Scientist: The target is an HPt domain-containing protein. The site is a mostly helical surface, with hydrophobic side chains among charged ones.

The target's sequence is MARRDLSGAVEFSRLEDFTLNDALVIEEVLNLFQQQAQLWAPLLEASHEGWRDAAHTIKGAASGIGAMKLSELAHAAEHGDVEGAPTRLERLKTGLDEALMDVAAYLHELQLKSLKG

The starting design, a 93-residue minibinder, is SDEEDDDIEEEARRILAQAEPIERLLGNRAIQFLREIGEAPPEEAEEMERQLYSALRYLKEGRHSEPFRRFLDVFEELAERRLRRYRRRHGLR

This is the structural model for those sequences.
Amino acid sequence: MARRDLSGAVEFSRLEDFTLNDALVIEEVLNLFQQQAQLWAPLLEASHEGWRDAAHTIKGAASGIGAMKLSELAHAAEHGDVEGAPTRLERLKTGLDEALMDVAAYLHELQLKSLKG
Amino acid sequence: SDEEDDDIEEEARRILAQAEPIERLLGNRAIQFLREIGEAPPEEAEEMERQLYSALRYLKEGRHSEPFRRFLDVFEELAERRLRRYRRRHGLR
Repeated sequence: MARRDLSGAVEFSRLEDFTLNDALVIEEVLNLFQQQAQLWAPLLEASHEGWRDAAHTIKGAASGIGAMKLSELAHAAEHGDVEGAPTRLERLKTGLDEALMDVAAYLHELQLKSLKG
Repeated sequence: SDEEDDDIEEEARRILAQAEPIERLLGNRAIQFLREIGEAPPEEAEEMERQLYSALRYLKEGRHSEPFRRFLDVFEELAERRLRRYRRRHGLR
């Protein structure tokens, strides 16, 4: 059942269709997403010179895994002015946390797939 | 020889190298999937082709880096060329 889309933050069916449900490839993509989030999320602060680049990177990563709302939030952050950046970056960080929760839940289910239908 | 198609693939790979890490992984998988279609028996290839184009359409609707968007365009051209050659080789439409 679609536990993987409980929150709606990530549409995992895109990865499943593209990879023909190859769990190893799906796991590799999602692990890389978590790694990218660890590297770039700390820069999602208006006080850091790299916040726009971090938003740009999160935007592409989100699109790649089917996190379309997150991608829109990152796009808005990347292309907005400096004055509004704190608000847009806060929304982006919240969206990233939601996507990361879905990714973690999905990966956990992949690791347990032999035990559940 | 498929020299023109190989040139297009090489260009696609060069463009892909400029993309973000997840984009590079997805792009490399797309190239591999196209190769797998070329090796599949005809009765399996039609469904795999449908899956490839469905995934491409989905990816093109997303927000990606400029290099990855260029990659997707070049890759789509490559896919059309290789699949047409595949169908011709197997006596399909």

Colleague: All the structures and binding effects we discuss are computed predictions, not measurements.

Scientist: The first trial combines binder changes Glu23→Tyr and Arg63→Ala. Glu23, in helix 2, grazes target Gly60; loop residue Arg63 contacts target Lys59, Ser63 and His75 and salt-bridges Glu72. Will this variant bind worse?

Colleague: Yes, it is predicted to, and no reliable pose emerges. Losing arginine's reach may matter, but the changes can't be separated.

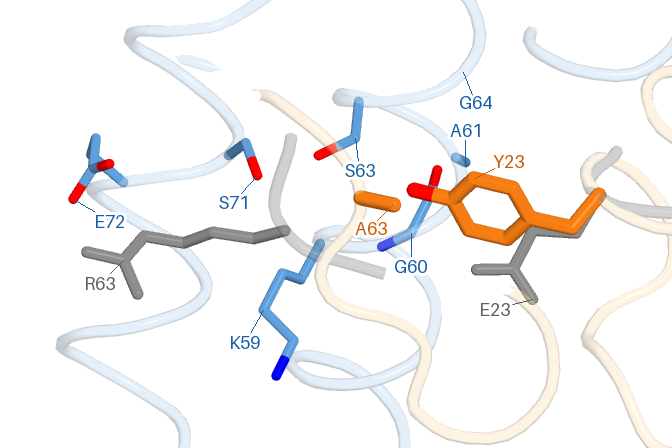
Arg63→Ala and Glu23→Tyr overlaid on the earlier pose near target Lys59, Gly60 and Glu72, with old side chains gray, new ones orange and target residues blue. These views use one predicted model apiece and draw its polar contacts as dashes; the discussion ignores those that don't recur across predictions.

Scientist: Summarise the effect of Ala55→Tyr with His64→Gln. Ala55, in helix 3, touches target Phe18, and loop residue His64 touches target Ser63.

Colleague: Reduced predicted binding, with the binder's placement uncertain. Tyrosine might crowd Phe18, though either change could be responsible.

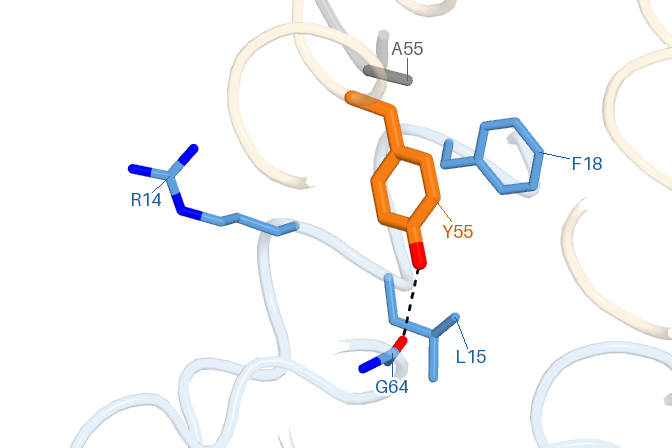
Ala55→Tyr beside target Arg14 and Phe18.

Scientist: In helix 2, Pro21 rests on target Leu32 and Gln36, and Ile22 on target Leu32, Phe33 and Ala61. Is binding impaired by Pro21→Ser with Ile22→Lys?

Colleague: Yes, severely, in the prediction. There is no dependable pose, but burying lysine's charge in a hydrophobic patch is one plausible cost.

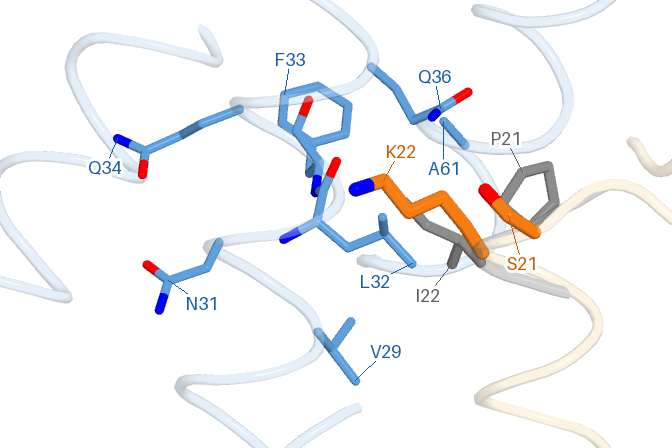
Ile22→Lys and Pro21→Ser overlaid on the earlier pose near target Leu32, Phe33 and Gln36.

Scientist: Ile22→Ser alters that same contact, together with Arg29→Pro, where arginine lies against target Phe18. Does this pair bind worse?

Colleague: Far worse, as modelled, and its contacts are unresolved. Serine offers little hydrophobic surface, and proline may distort helix 2.

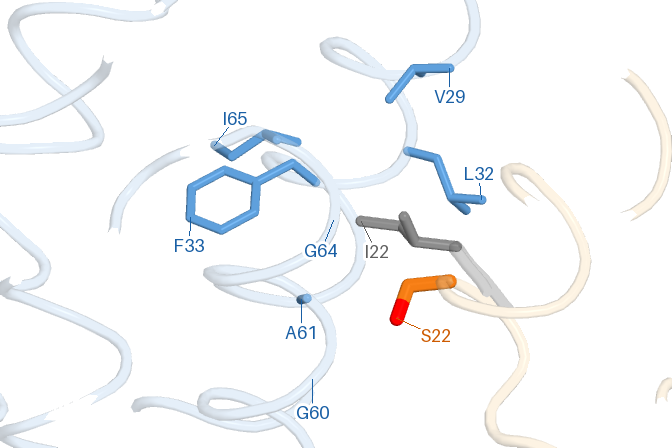
Ile22→Ser overlaid on the earlier pose near target Leu32, Phe33 and Ala61.

Scientist: What follows from Ile22→Leu with Leu25→Tyr? Both original residues touch target Leu32, and Leu25 also meets target Glu28 and Val29.

Colleague: Greatly reduced predicted binding, without a trustworthy pose. Both replacements can make hydrophobic contacts, so shape may matter at one or both positions.

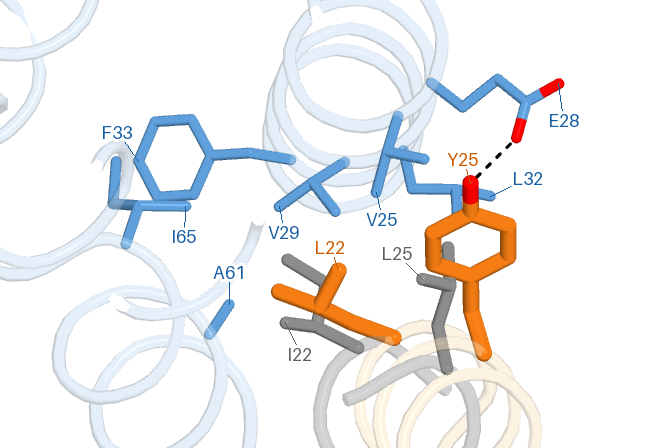
Ile22→Leu and Leu25→Tyr near target Glu28, Val29, Leu32 and Phe33.

Scientist: Is binding impaired by His64→Glu alone, replacing the histidine against target Ser63?

Colleague: Yes, it is predicted to suffer. The new contacts are uncertain; perhaps this spot accommodates a negative charge poorly.

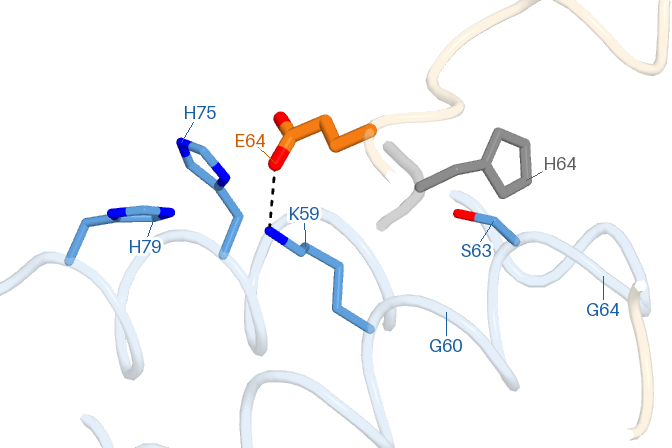
His64→Glu near target Lys59, Ser63 and Gly64.

Scientist: Leu26, in helix 2, sits against target Phe18 and Gly64. Is the Leu26→Gln variant going to bind worse?

Colleague: Yes, by the calculation, which settles on no clear pose. A polar amide probably loses favorable contact with water beside that aromatic ring and gains little back.

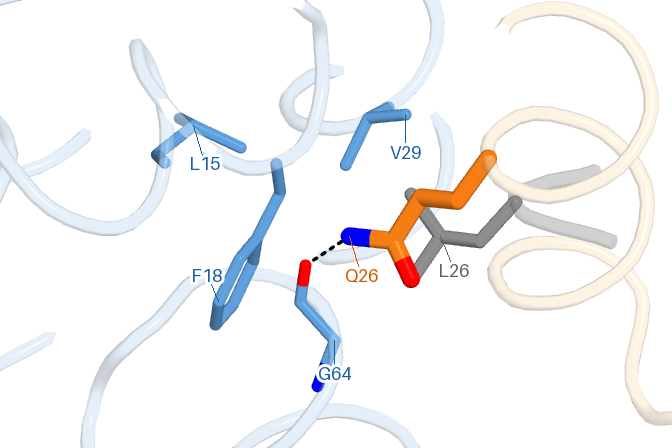
Leu26→Gln near target Phe18 and Gly64.

Scientist: Sum up Ile22→Thr with Leu25→Asn, replacing the side chains around target Val29, Leu32 and Phe33.

Colleague: Much weaker computed binding, and no reliable placement. Together, these polar residues presumably cover the hydrophobic patch poorly.

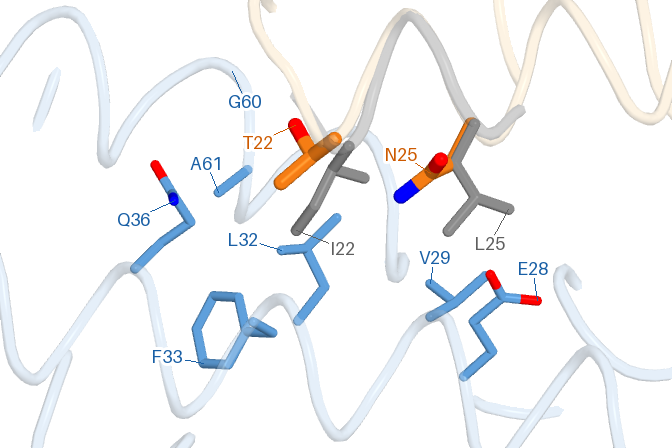
Ile22→Thr and Leu25→Asn overlaid on the earlier pose near target Val29, Leu32 and Phe33.

Scientist: At those same contacts, do Ile22→Val and Leu25→Gln impair binding?

Colleague: Yes, predicted binding falls, and the pose is again uncertain. Valine keeps isoleucine's branching and nonpolar character, which might explain the milder loss, but the partner change differs too.

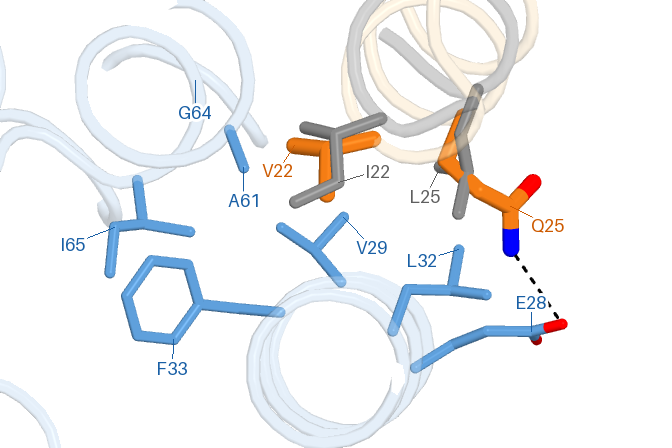
Ile22→Val and Leu25→Gln near target Val29, Leu32 and Ala61.

Scientist: Loop residue Glu20 just brushes target His56 and Thr57, while Arg29 touches target Phe18. Will Glu20→Phe with Arg29→Lys bind worse?

Colleague: No, about equally in the prediction. Phe20 lies against target His56, Thr57 and Gly60; Lys29 touches target Val25 and salt-bridges Glu28. Gains and losses may cancel. The starting sequence remains the working design.

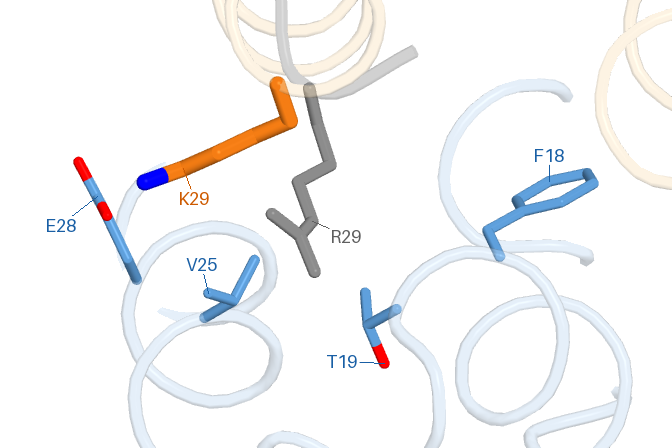
Arg29→Lys near target Phe18, Val25 and Glu28.

Scientist: What is the consequence of Leu26→Phe, at the contact with target Phe18 and Gly64?

Colleague: Reduced predicted binding. No pose is dependable, but the ring may be too bulky for that space.

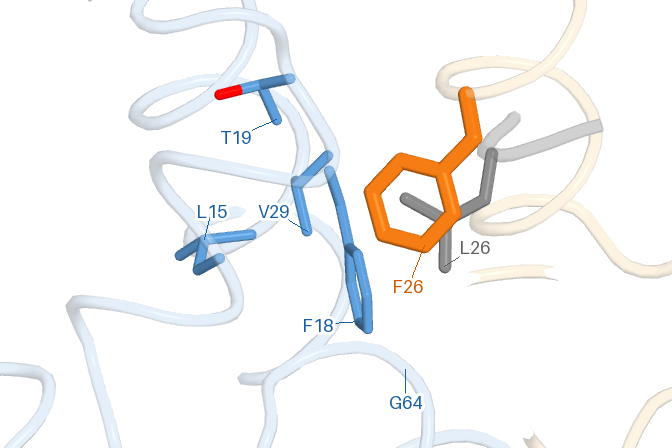
Leu26→Phe near target Phe18, Val29 and Gly64.

Scientist: Is binding impaired by Leu26→Ile, at the same spot?

Colleague: Not at all; it is predicted to be greatly enhanced, and this becomes the working design. Ile26 still touches target Phe18 and Gly64. Elsewhere, binder Arg29 gains a salt bridge to target Asp22, binder Tyr58 shifts its packing from target Arg14 to Asp17, and binder Gln51 and Ala55 leave target Leu20 and Phe18, respectively. Branching nearer the backbone may seat the helix better, without glutamine's polarity or phenylalanine's bulk.

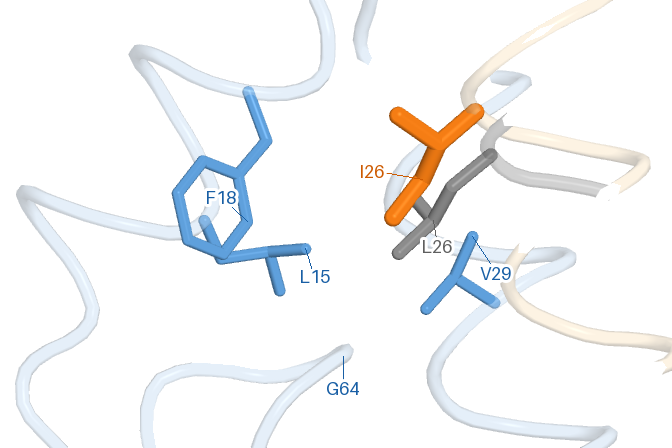
Leu26→Ile near target Leu15, Phe18 and Gly64.

Scientist: Besides that bridge, Arg29 now contacts target Thr19, Leu20 and Val25. Arg63 still pairs with target Glu72 and hydrogen-bonds to His75. Will Arg29→Glu with Arg63→Glu bind worse?

Colleague: Yes, far worse, as modelled. Glu29 keeps some packing but brings its negative charge close to target Asp22. Glu63 salt-bridges target Lys59 while losing Glu72 and His75. Repulsion and lost contacts probably outweigh the new bridge, though neither change is isolated.

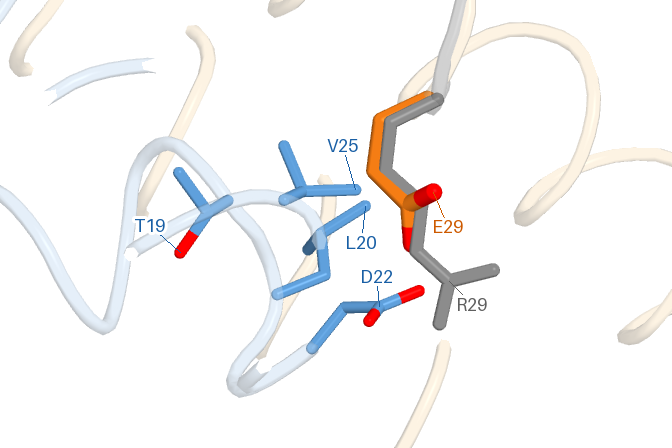
Arg29→Glu near target Thr19, Asp22 and Val25.

Scientist: Summarise Arg63→Met with His64→Phe, replacing that arginine at target Glu72 and the histidine on target Ser63.

Colleague: Enhanced predicted binding, so both join the working design. Met63 lies along target Lys59, Ser71, Glu72 and His75, keeping its backbone hydrogen bond to Ser63. Phe64 meets target Phe18, Ser63 and Gly64, while binder Pro21 leaves target Leu32. Broader nonpolar packing may repay the lost salt bridge, but the credit belongs to the pair.

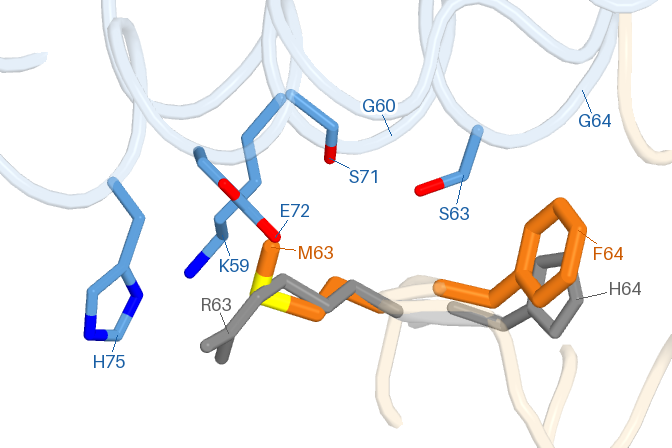
Arg63→Met and His64→Phe near target Lys59, Ser63, Glu72 and His75.

Scientist: Glu20 now only skims target Thr57. Does Glu20→Gln impair binding?

Colleague: No, computed binding improves, and the working design takes the change. Gln20 hydrogen-bonds to the backbone of target Thr57 and touches Ala61, and binder Tyr58 regains its packing against target Arg14. The amide can donate a hydrogen bond where glutamate's carboxylate cannot, which likely helps.

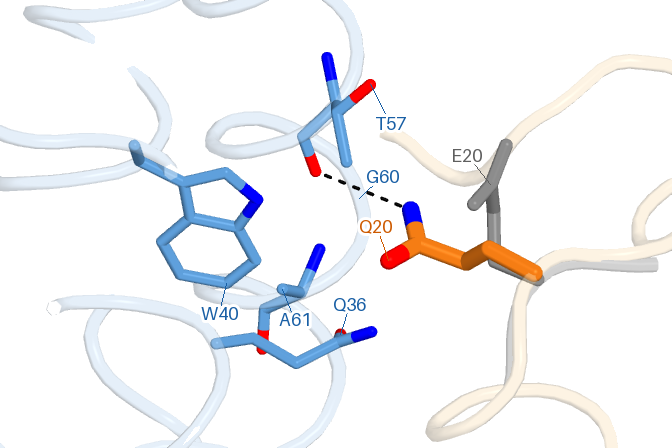
Glu20→Gln near target Thr57, Gly60 and Ala61.

Scientist: Met63 spans target Lys59, Ser71, Glu72 and His75. Is Met63→His going to bind worse?

Colleague: Yes, far worse in the prediction, so methionine stays. His63 makes only glancing contact with target Ser63 and Glu72. Binder Ser54 and Ala55 lose hydrogen bonds to target Asp17, and binder Tyr58 loses its packing on target Arg14. A short, rigid ring probably can't follow this surface as a flexible chain can.

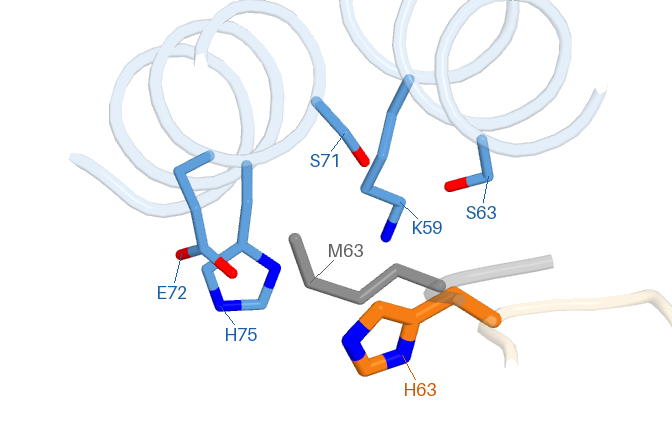
Met63→His near target Ser63, Glu72 and His75.

Scientist: Which design ranks highest overall?

Colleague: The one carrying Glu20→Gln, Leu26→Ile, Arg63→Met and His64→Phe. It is predicted to bind far better than the start, with a confidently modelled interface.

Its sequence is SDEEDDDIEEEARRILAQAQPIERLIGNRAIQFLREIGEAPPEEAEEMERQLYSALRYLKEGMFSEPFRRFLDVFEELAERRLRRYRRRHGLR

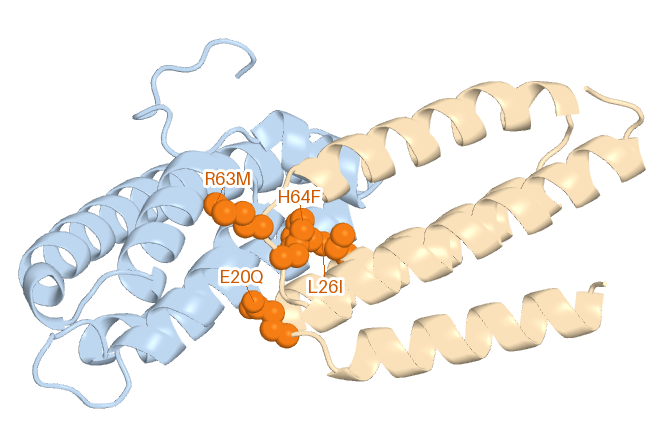
The final complex, with the target pale blue, the binder pale orange and side chains that differ from the start as orange spheres.

Scientist: What does this target want from a binder?

Colleague: The predictions favor closely fitting aliphatic side chains on binder helix 2: Ile22 against target Leu32, Phe33 and Ala61, Leu25 against target Glu28 and Val29, and Ile26 against target Phe18 and Gly64. The evidence is clearest at 26, since 22 and 25 change only in pairs.

In the binder's loops, they favor an amide at 20 for the backbone of target Thr57, and flexible Met63 together with aromatic Phe64 around target Ser63. Polar contacts complete the model: binder Arg29 with target Asp22, binder Ser54 with target Asp17, and binder Glu61 with target Arg14. Binder Phe33, Tyr58 and Leu59 cover target Leu20 and Phe18, though no trial varies them.

The predictions argue against glutamine or phenylalanine at binder position 26, histidine at 63 and glutamate at 64. Less directly, the paired changes warn against polar residues at 22 and 25, tyrosine at 25 or 55, proline at 29, and negative charges at 29 and 63.